Interviewer: The target is a DUF3168 domain-containing protein from Lactobacillaceae.

Target sequence: MPDQELFDRLYQLAQQLGYRVYDHLPMESEPVDYPFVVISDVTLVPATYKDSLGGHFTIDLHVWASGDNRYLVAQIINGLSRLGRGLFLTPHFRFQGRPGANQQQILVDQSVPDTVLMHGVLTLTYDLC

Starting antibody Fv, numbered sequentially along each chain: VH: QVQLKESGPGLVAPSQSLSITCTVSGLSSDLPLDNWVRQPPGKGLEWLGMITHSGSPPYNSTLKSRLSISKDNSKSQIFLKMNSLQTIDDARYYCVRMENDYWGFAYWGQGTLVTVSA VL: QAVVTQESALTTSPGETVTLTCRSSTGAVTDFNFPNWVQEKPDHLFTGLIGATDDRMPGVPARFSGSLIGDKAALTITGAQTEDEAIYFCALQLDDQWVFGGGTKLTVL

Folding the sequences together gives this model.
Amino acid sequence: MPDQELFDRLYQLAQQLGYRVYDHLPMESEPVDYPFVVISDVTLVPATYKDSLGGHFTIDLHVWASGDNRYLVAQIINGLSRLGRGLFLTPHFRFQGRPGANQQQILVDQSVPDTVLMHGVLTLTYDLC
Amino acid sequence: QVQLKESGPGLVAPSQSLSITCTVSGLSSDLPLDNWVRQPPGKGLEWLGMITHSGSPPYNSTLKSRLSISKDNSKSQIFLKMNSLQTIDDARYYCVRMENDYWGFAYWGQGTLVTVSA
Amino acid sequence: QAVVTQESALTTSPGETVTLTCRSSTGAVTDFNFPNWVQEKPDHLFTGLIGATDDRMPGVPARFSGSLIGDKAALTITGAQTEDEAIYFCALQLDDQWVFGGGTKLTVL
Repeated sequence: MPDQELFDRLYQLAQQLGYRVYDHLPMESEPVDYPFVVISDVTLVPATYKDSLGGHFTIDLHVWASGDNRYLVAQIINGLSRLGRGLFLTPHFRFQGRPGANQQQILVDQSVPDTVLMHGVLTLTYDLC
Repeated sequence: QVQLKESGPGLVAPSQSLSITCTVSGLSSDLPLDNWVRQPPGKGLEWLGMITHSGSPPYNSTLKSRLSISKDNSKSQIFLKMNSLQTIDDARYYCVRMENDYWGFAYWGQGTLVTVSA
Repeated sequence: QAVVTQESALTTSPGETVTLTCRSSTGAVTDFNFPNWVQEKPDHLFTGLIGATDDRMPGVPARFSGSLIGDKAALTITGAQTEDEAIYFCALQLDDQWVFGGGTKLTVL
């Protein structure tokens, strides 16, 4: 399955680059050390009339940091964006990163009472070769 | 400018432990990844391990049973401990700062020479 | 057990363009090995040049450039200078480790 292989390899690479990575958002009751990265979603975007490659895959990387630490989250997103560039090989598939299609945003999260968290989202885009 | 300086024992007896301290000064990114690298006399470079944000440092697989890397952010210090030294561990030991922006071994200390002999 | 292989020595002249290469025993080198280039000058003076394939580090002269050529990483010095005489190491991220090559001694005559 190309989406599973893409996920597995990106998860492994993010860990190898030194980030604390989870495949799920830690439970509220779990002690966690900030910052950390969550990689959990792979989406196939179907081909459009103007898309000559027959569609592409996107994956969201979520960056969480404590406090009002927007600059820290931006730095992590910048570092992780390198994973969206170049030819990306998995056991059975080849993906070509599309860095021009990457998207990023940083949001303030106050869903935990009396706590301010910074939440960055980096969306990476790949074509299946 | 980031500067790194290693301080180590110089001479270590066989089977003893090595402890090296790297002191970091100057401005850099908020997310540096600090590494230990060694160069045996007349040979190339060997990566030993890295401080990560995950809390479990990755180590060179052939050496990991003997290595411990840690840090003290309050003193801007990074530590290398290596147990059970042998003459094969003769080398100049470097601390090296990798910057998140370009995933590069940007800033190197001068290195500290370690010799294993009686 | 991954091995990173570089030319042992190269000779060039001032003003010439020279390319150093970096090969992995595990397969083709890609951007996801995050190829690095590091310069060693006497006495044990190490300076980072290139990270992540082609990112020139701060203060590095523009004559140094990184790339992928075929299945190898490459460092190109465009218009070599006498001060570029040094040993050049590459490093690749392989199997949860950083692996350095044996180094290329560049002579500029």

Designer: Every structure and binding outcome here comes from computation, and nothing has been measured.

Interviewer: What happens with light-chain D31S?

Designer: Asp31, in CDR-L1, forms a salt bridge with target Arg85 and rests against Gly86. The mutant ranks worse, so the starting design remains the template. Serine only grazes that loop, and light-chain Phe32 loses contact with target Arg85 and Leu87. Losing the negative charge opposite the arginine probably explains the drop.

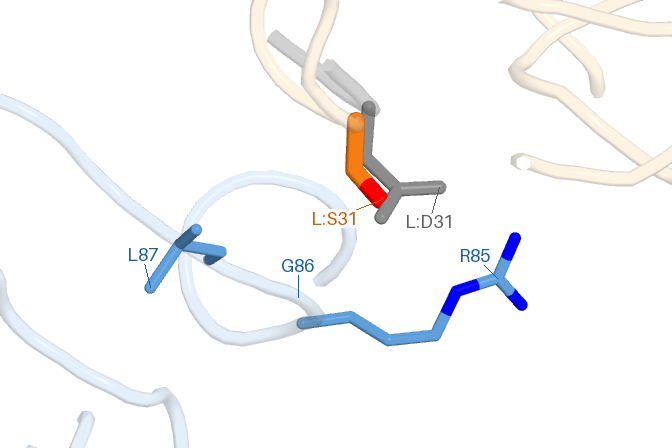
Light-chain D31S beside target Arg85, Gly86 and Leu87, with the old side chain gray, the new one orange and target residues blue. Here and below, any dashes link polar atoms that lie close in one sampled model; a bond that most other predictions lack is treated as absent in the text.

Interviewer: And heavy-chain T52R with light-chain F32Q?

Designer: Thr52, in CDR-H2, touches target Gly18, while Phe32, in CDR-L1, lies across Leu13, Leu83 and the stretch from Arg85 to Phe88. The modelled interface improves, and this becomes the template. Arg52 still meets Gly18, and Gln32 keeps to Leu13 and Phe88. Heavy-chain Ser54 gains a backbone hydrogen bond to target Gly18, though bonds to Arg20 and Gln75 disappear. The contacts give no clear explanation, and neither swap can be credited alone.

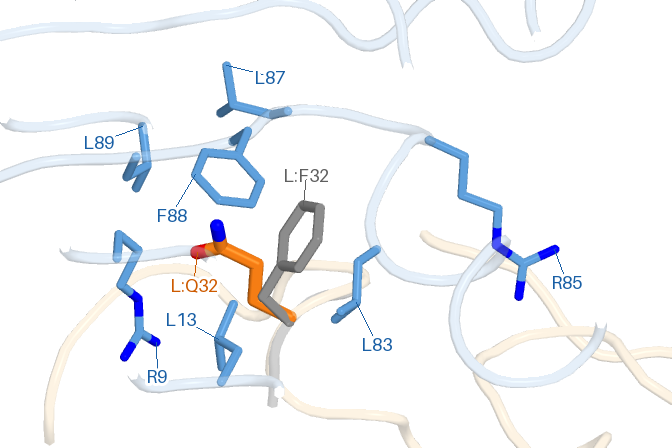
Light-chain F32Q among target residues including Leu13, Leu83, Arg85 and Phe88.

Interviewer: What about heavy-chain P57K?

Designer: Pro57, in CDR-H2, has no lasting contact with the target. The swap is predicted to be neutral and is not kept. Lysine finds no partner either, which probably explains the tolerance, although nearby contacts shift.

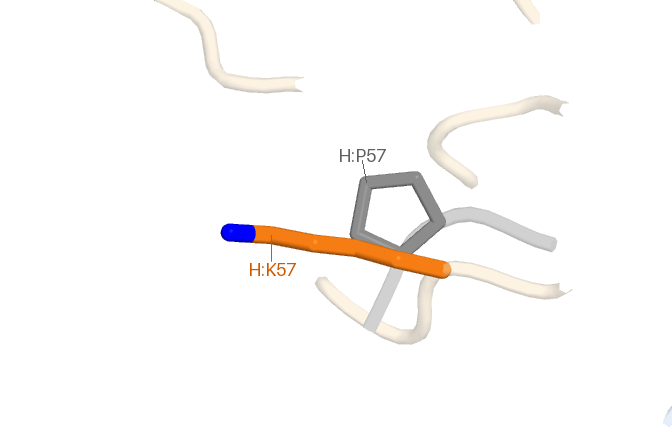
Heavy-chain P57K, with no target residue close enough to be drawn.

Interviewer: How do light-chain T30I and A52L fare together?

Designer: Thr30, in CDR-L1, brushes target Leu87 and Leu89. Ala52, in CDR-L2, touches Arg82 and hydrogen-bonds through its backbone to Arg85. The mutant ranks about level, so the template stays. Ile30 packs against both leucines, and Leu52 repeats alanine's contacts. The extra hydrophobic packing may be offset by CDR-H3, which loses hydrogen bonds to target Tyr19, Gly79 and Arg82 while gaining one to Gln75.

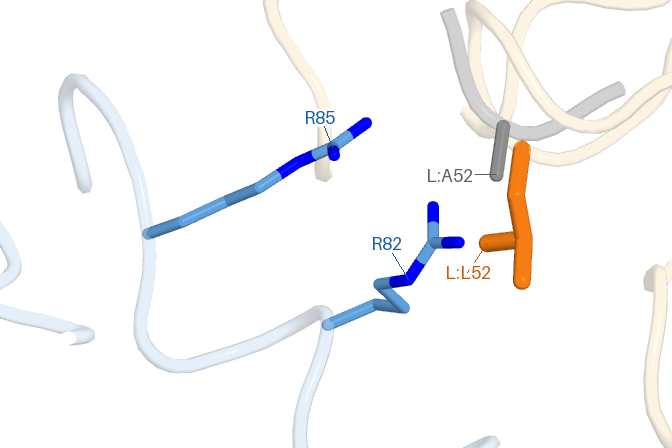
Light-chain A52L beside target Arg82 and Arg85.

Interviewer: What does heavy-chain L33Q do?

Designer: Leu33, in CDR-H1, only just reaches target Leu17. Predicted binding is essentially unchanged, and leucine stays. Glutamine hydrogen-bonds to the Leu17 backbone, but heavy-chain Asn100 loses its bond to target Tyr19, so the two may cancel.

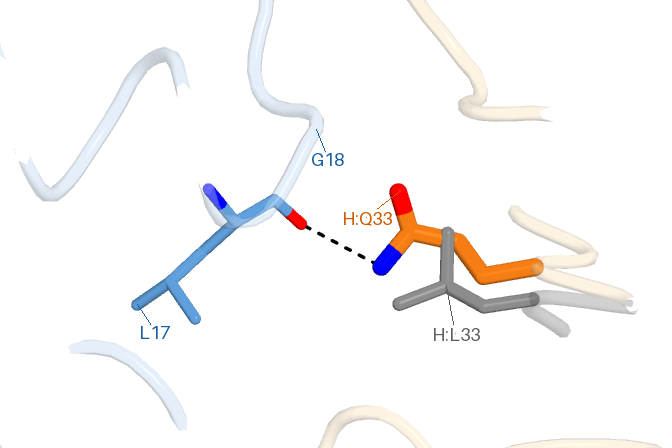
Heavy-chain L33Q near target Leu17 and Gly18.

Interviewer: And light-chain D96Q?

Designer: Asp96, in CDR-L3, sits against target Gln16. This mutant is a poorer predicted binder and is set aside. Glutamine touches the same residue, while heavy-chain Ser54 loses its backbone bond to target Gly18. Aspartate's charge or shorter reach may matter, but the contacts leave the cause unclear.

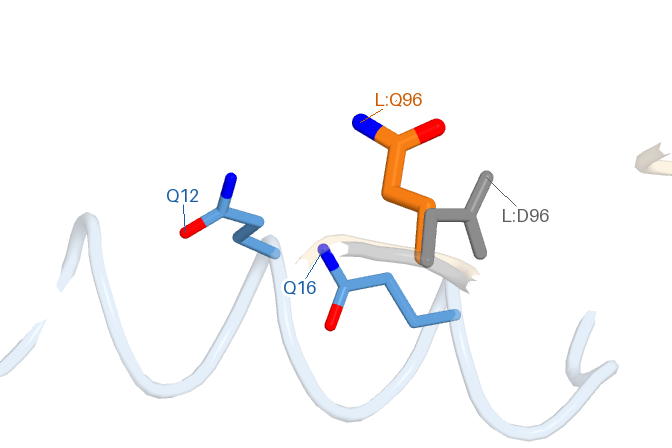
Light-chain D96Q near target Gln12 and Gln16.

Interviewer: Suppose we combine light-chain Q32V and F34K?

Designer: Both sit in CDR-L1, where Gln32 contacts target Leu13 and Phe88, and Phe34 contacts Leu17, Arg82 and Leu83. The modelled interface deteriorates sharply, so neither is kept. The prediction cannot place the antibody reliably, leaving no new contacts to interpret. A lysine among leucines and beside an arginine is plausibly costly, but the valine could also contribute.

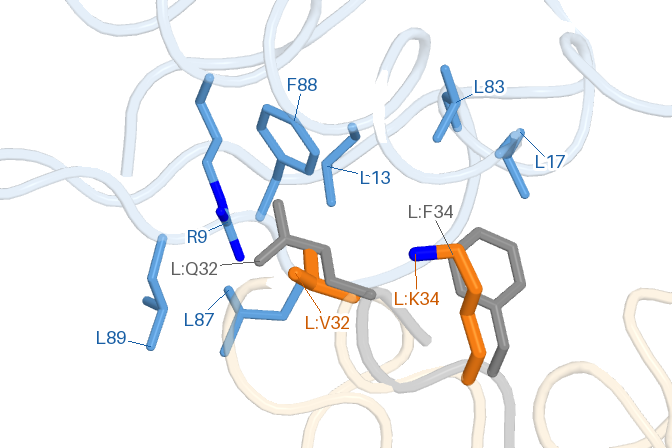
Light-chain Q32V and F34K with target residues including Leu13, Leu17, Leu83 and Phe88.

Interviewer: What comes of heavy-chain W103Q?

Designer: Trp103, in CDR-H3, presses on target Leu17, Tyr19, Gly79 and Arg82, and hydrogen-bonds to the Gly79 backbone. The mutant is expected to be a stronger binder and becomes the template. Glutamine retains only Leu17. Elsewhere, heavy-chain Leu31 gains packing with target Tyr19, light-chain Thr30 with target Leu89, and light-chain Gln93 with target Gln16, though some backbone hydrogen bonds go. Removing the bulky indole may let the surrounding loops settle more comfortably.

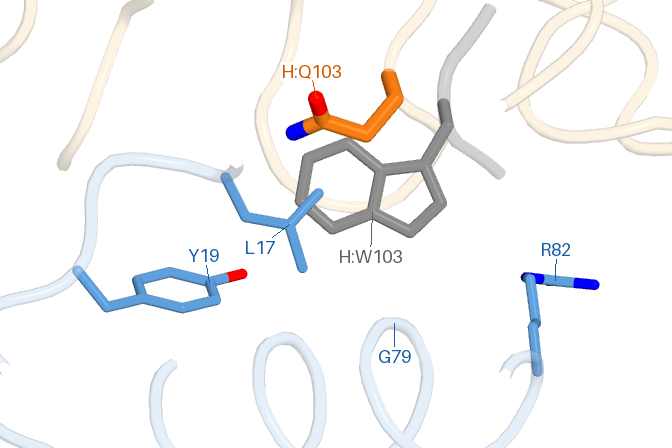
Heavy-chain W103Q beside target Leu17, Tyr19, Gly79 and Arg82.

Interviewer: How about heavy-chain Q103F with light-chain D55E?

Designer: Gln103 touches target Leu17, and Asp55, in CDR-L2, forms a salt bridge with Arg82. The pair ranks much the same, leaving the template unchanged. Phe103 reaches Leu17, Tyr19 and Gly79, while Glu55 preserves the bridge and adds packing. Unless the swaps offset each other, a ring smaller than tryptophan's seems acceptable at 103, as does a longer acid at 55.

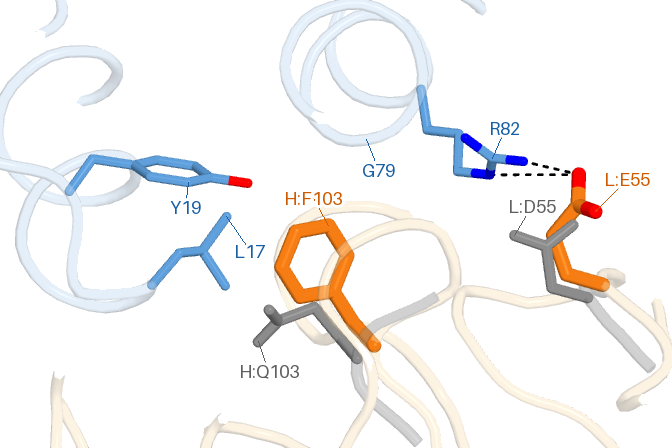
Heavy-chain Q103F and light-chain D55E with target Leu17, Tyr19, Gly79 and Arg82.

Interviewer: What happens with heavy-chain H53W?

Designer: His53, in CDR-H2, hydrogen-bonds to the target's Gly18 backbone and to Arg20. The swap is predicted to be deleterious, so histidine stays. Tryptophan lies against Gly18, Tyr19 and Pro35 without those bonds, and heavy-chain Leu31 loses target Tyr19 and Pro35. The large ring probably gives up useful polar contacts while crowding its neighbor.

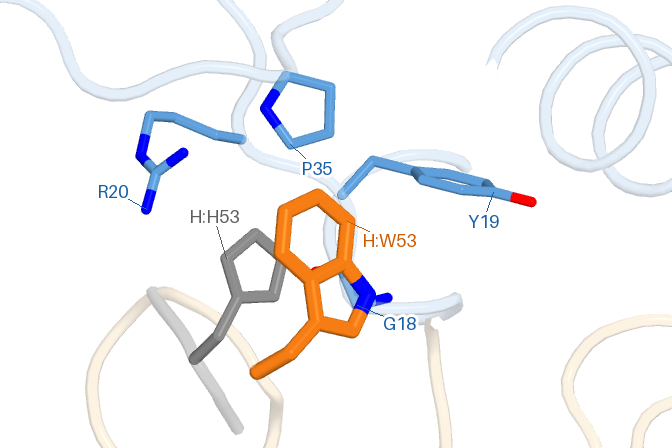
Heavy-chain H53W beside target Gly18, Tyr19, Arg20 and Pro35.

Interviewer: And light-chain F34W?

Designer: Phe34 now rests on target Leu17 and Leu83. The modelled interface is about as good as before, and the swap is not adopted. Tryptophan keeps both leucines and reaches Arg82, while light-chain Asp96 loses target Gln16. This hydrophobic patch appears to accept either ring.

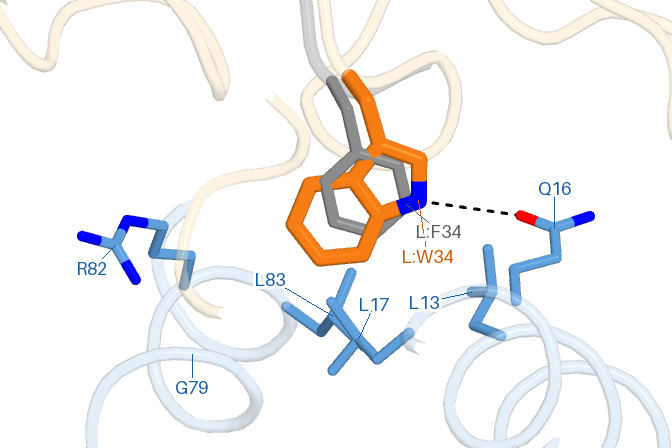
Light-chain F34W among target residues including Leu17, Arg82 and Leu83.

Interviewer: What of heavy-chain D101L with light-chain Q32Y?

Designer: Asp101, in CDR-H3, touches and hydrogen-bonds to target Gln75. Gln32 contacts Leu13 and Phe88 and bonds to the Leu89 backbone. The mutant ranks far worse, and the template holds. Leu101 meets Asn78 instead of Gln75. Tyr32 spreads over more of the target and bonds to the Leu83 and Arg85 backbones, but the Leu89 bond goes, as does light-chain Thr30's packing there. Either lost polar contact could matter, and the broader footprint does not make up for the damage.

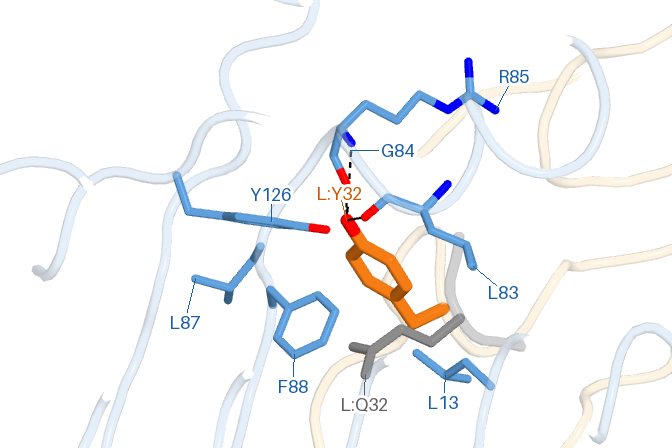
Light-chain Q32Y among target residues including Leu13, Leu83, Arg85 and Phe88.

Interviewer: How does heavy-chain H53Y compare?

Designer: It replaces the histidine that bonds to target Gly18 and Arg20. The predicted effect is neutral, so the template is retained. Tyrosine hydrogen-bonds to Arg20 and the Tyr34 backbone, and packs against Arg20 and Pro35. Since tryptophan lacks the Arg20 bond, keeping it may be what makes a ring acceptable here.

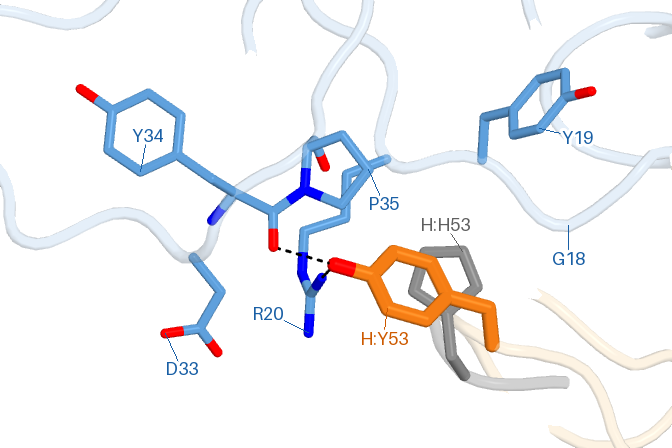
Heavy-chain H53Y near target residues including Arg20, Tyr34 and Pro35.

Interviewer: And heavy-chain L31K with light-chain D55Y?

Designer: Leu31, in CDR-H1, contacts target Tyr19, Pro35 and Leu72, while Asp55 pairs with Arg82. The ranking hardly moves, and neither swap is carried forward. Lys31 keeps Pro35 and Leu72, presumably through its hydrocarbon stem, and bonds to the Tyr34 backbone. Tyr55 packs against Arg82 without a salt bridge. New contacts, including a bond from heavy-chain Asp30 to target Asn69, may balance the losses.

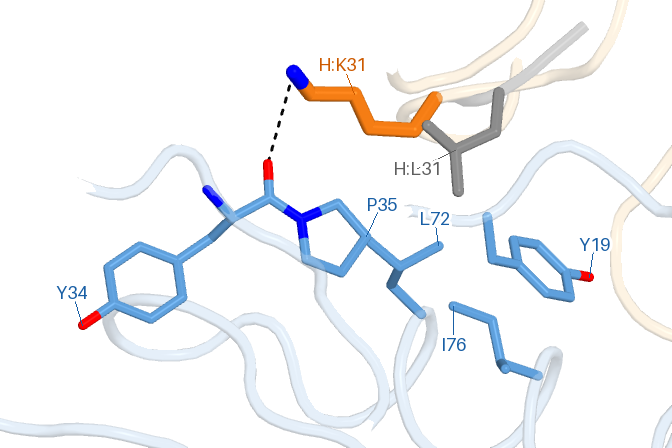
Heavy-chain L31K among target Tyr19, Tyr34, Pro35, Leu72 and Ile76.

Interviewer: What do heavy-chain S54Q and light-chain T53Q do?

Designer: Ser54, in CDR-H2, touches target Arg20, and Thr53, in CDR-L2, skims Arg85. The mutant is expected to bind about as well as the template, which stays. Gln54 adds a hydrogen bond to Arg20, while Gln53 remains marginal. The new bond may merely replace one with water.

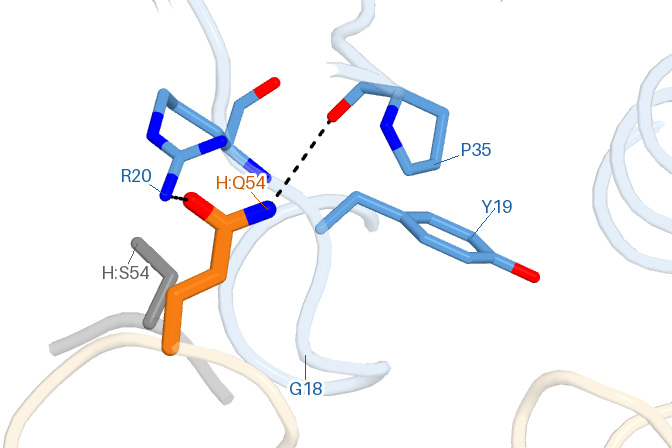
Heavy-chain S54Q near target Gly18, Tyr19, Arg20 and Pro35.

Interviewer: What about light-chain T53W with D96T?

Designer: Thr53 has only that slight contact with target Arg85, and Asp96 rests on Gln16. This is a much poorer predicted binder, so both swaps are dropped. Trp53 packs against Arg82 and Arg85 and bonds to the Arg82 backbone, while Thr96 hardly reaches Gln12 and Gln16. Losing aspartate is a suspect, given D96Q, but tryptophan may also intrude on the arginines.

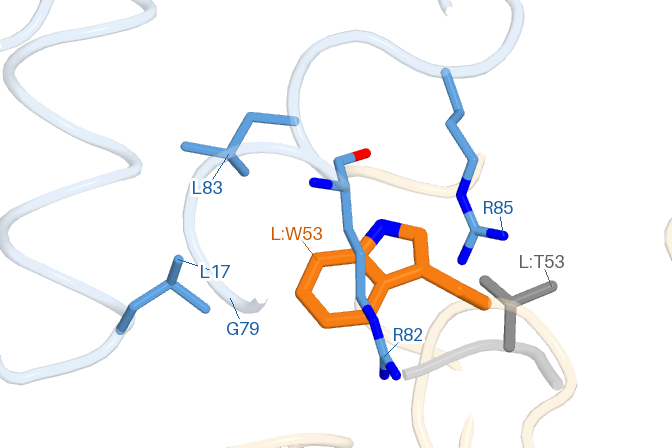
Light-chain T53W among target residues including Arg82, Leu83 and Arg85.

Interviewer: And heavy-chain N100E with light-chain D96A?

Designer: Asn100, in CDR-H3, now lightly touches target Tyr19, and Asp96 meets Gln16. The mutant is expected to be a far weaker binder and is not kept. Glu100 packs against and hydrogen-bonds to Tyr19, while Ala96 still touches Gln16. Heavy-chain Leu31 loses target Tyr19, and light-chain Gln32 trades its bond to the target's Leu89 backbone for bonds to Leu83 and Arg85. Removing Asp96 again coincides with a decline, though the glutamate could share responsibility.

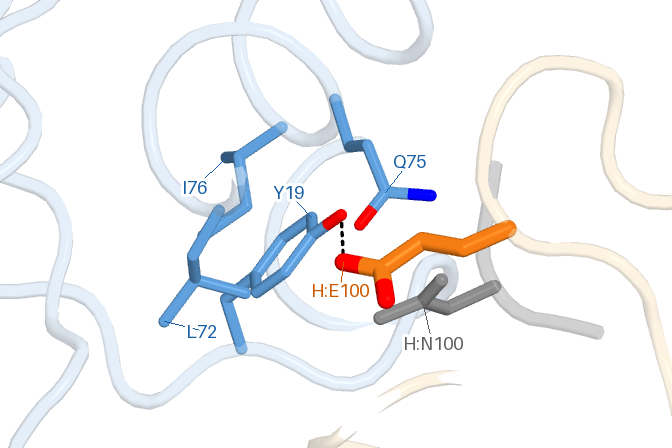
Heavy-chain N100E near target Tyr19, Leu72, Gln75 and Ile76.

Interviewer: Which design comes out best overall?

Designer: The template carrying heavy-chain T52R and W103Q and light-chain F32Q. It ranks far better than the start, and its interface is predicted with confidence.

Final sequence: VH: QVQLKESGPGLVAPSQSLSITCTVSGLSSDLPLDNWVRQPPGKGLEWLGMIRHSGSPPYNSTLKSRLSISKDNSKSQIFLKMNSLQTIDDARYYCVRMENDYQGFAYWGQGTLVTVSA VL: QAVVTQESALTTSPGETVTLTCRSSTGAVTDQNFPNWVQEKPDHLFTGLIGATDDRMPGVPARFSGSLIGDKAALTITGAQTEDEAIYFCALQLDDQWVFGGGTKLTVL

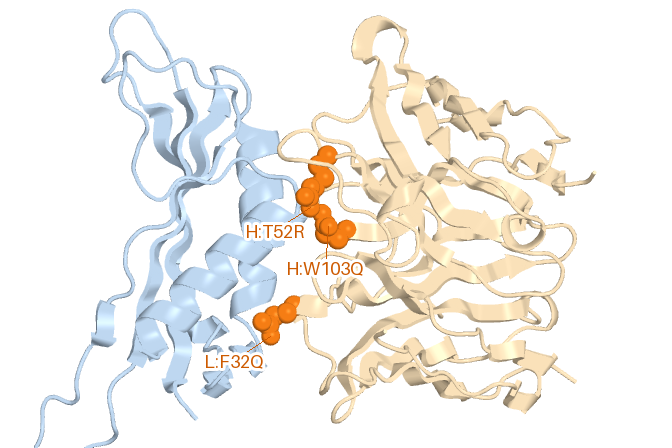
The final complex, with the target pale blue, the binder pale orange and side chains that differ from the start as orange spheres.

Interviewer: So what does this target want from a binder?

Designer: The predictions favor acidic light-chain residues facing target Arg82 and Arg85. Asp31 has the clearest support, Asp54 bridges both arginines, and position 55 seems more flexible. They also favor light-chain Asp96 beside target Gln16, since every mutant replacing it ranks lower, although only glutamine is tried alone.

Against target Leu17 and Leu83, light-chain 34 suits phenylalanine or tryptophan. Heavy-chain 53 suits histidine or tyrosine, which can bond to target Arg20, and heavy-chain 103 does better with glutamine than tryptophan. Heavy-chain Arg52 by target Gly18 and light-chain Gln32 by target Leu13, Phe88 and Leu89 are supported as a pair. Heavy-chain Asp101, bonded to target Gln75, is prudent to retain, though it is never changed alone.

The predictions argue against tryptophan at heavy-chain 53, against removing the acids at light-chain 31 or 96 and, less certainly, against lysine at light-chain 34. Adding bulk or contacts does not by itself improve predicted binding.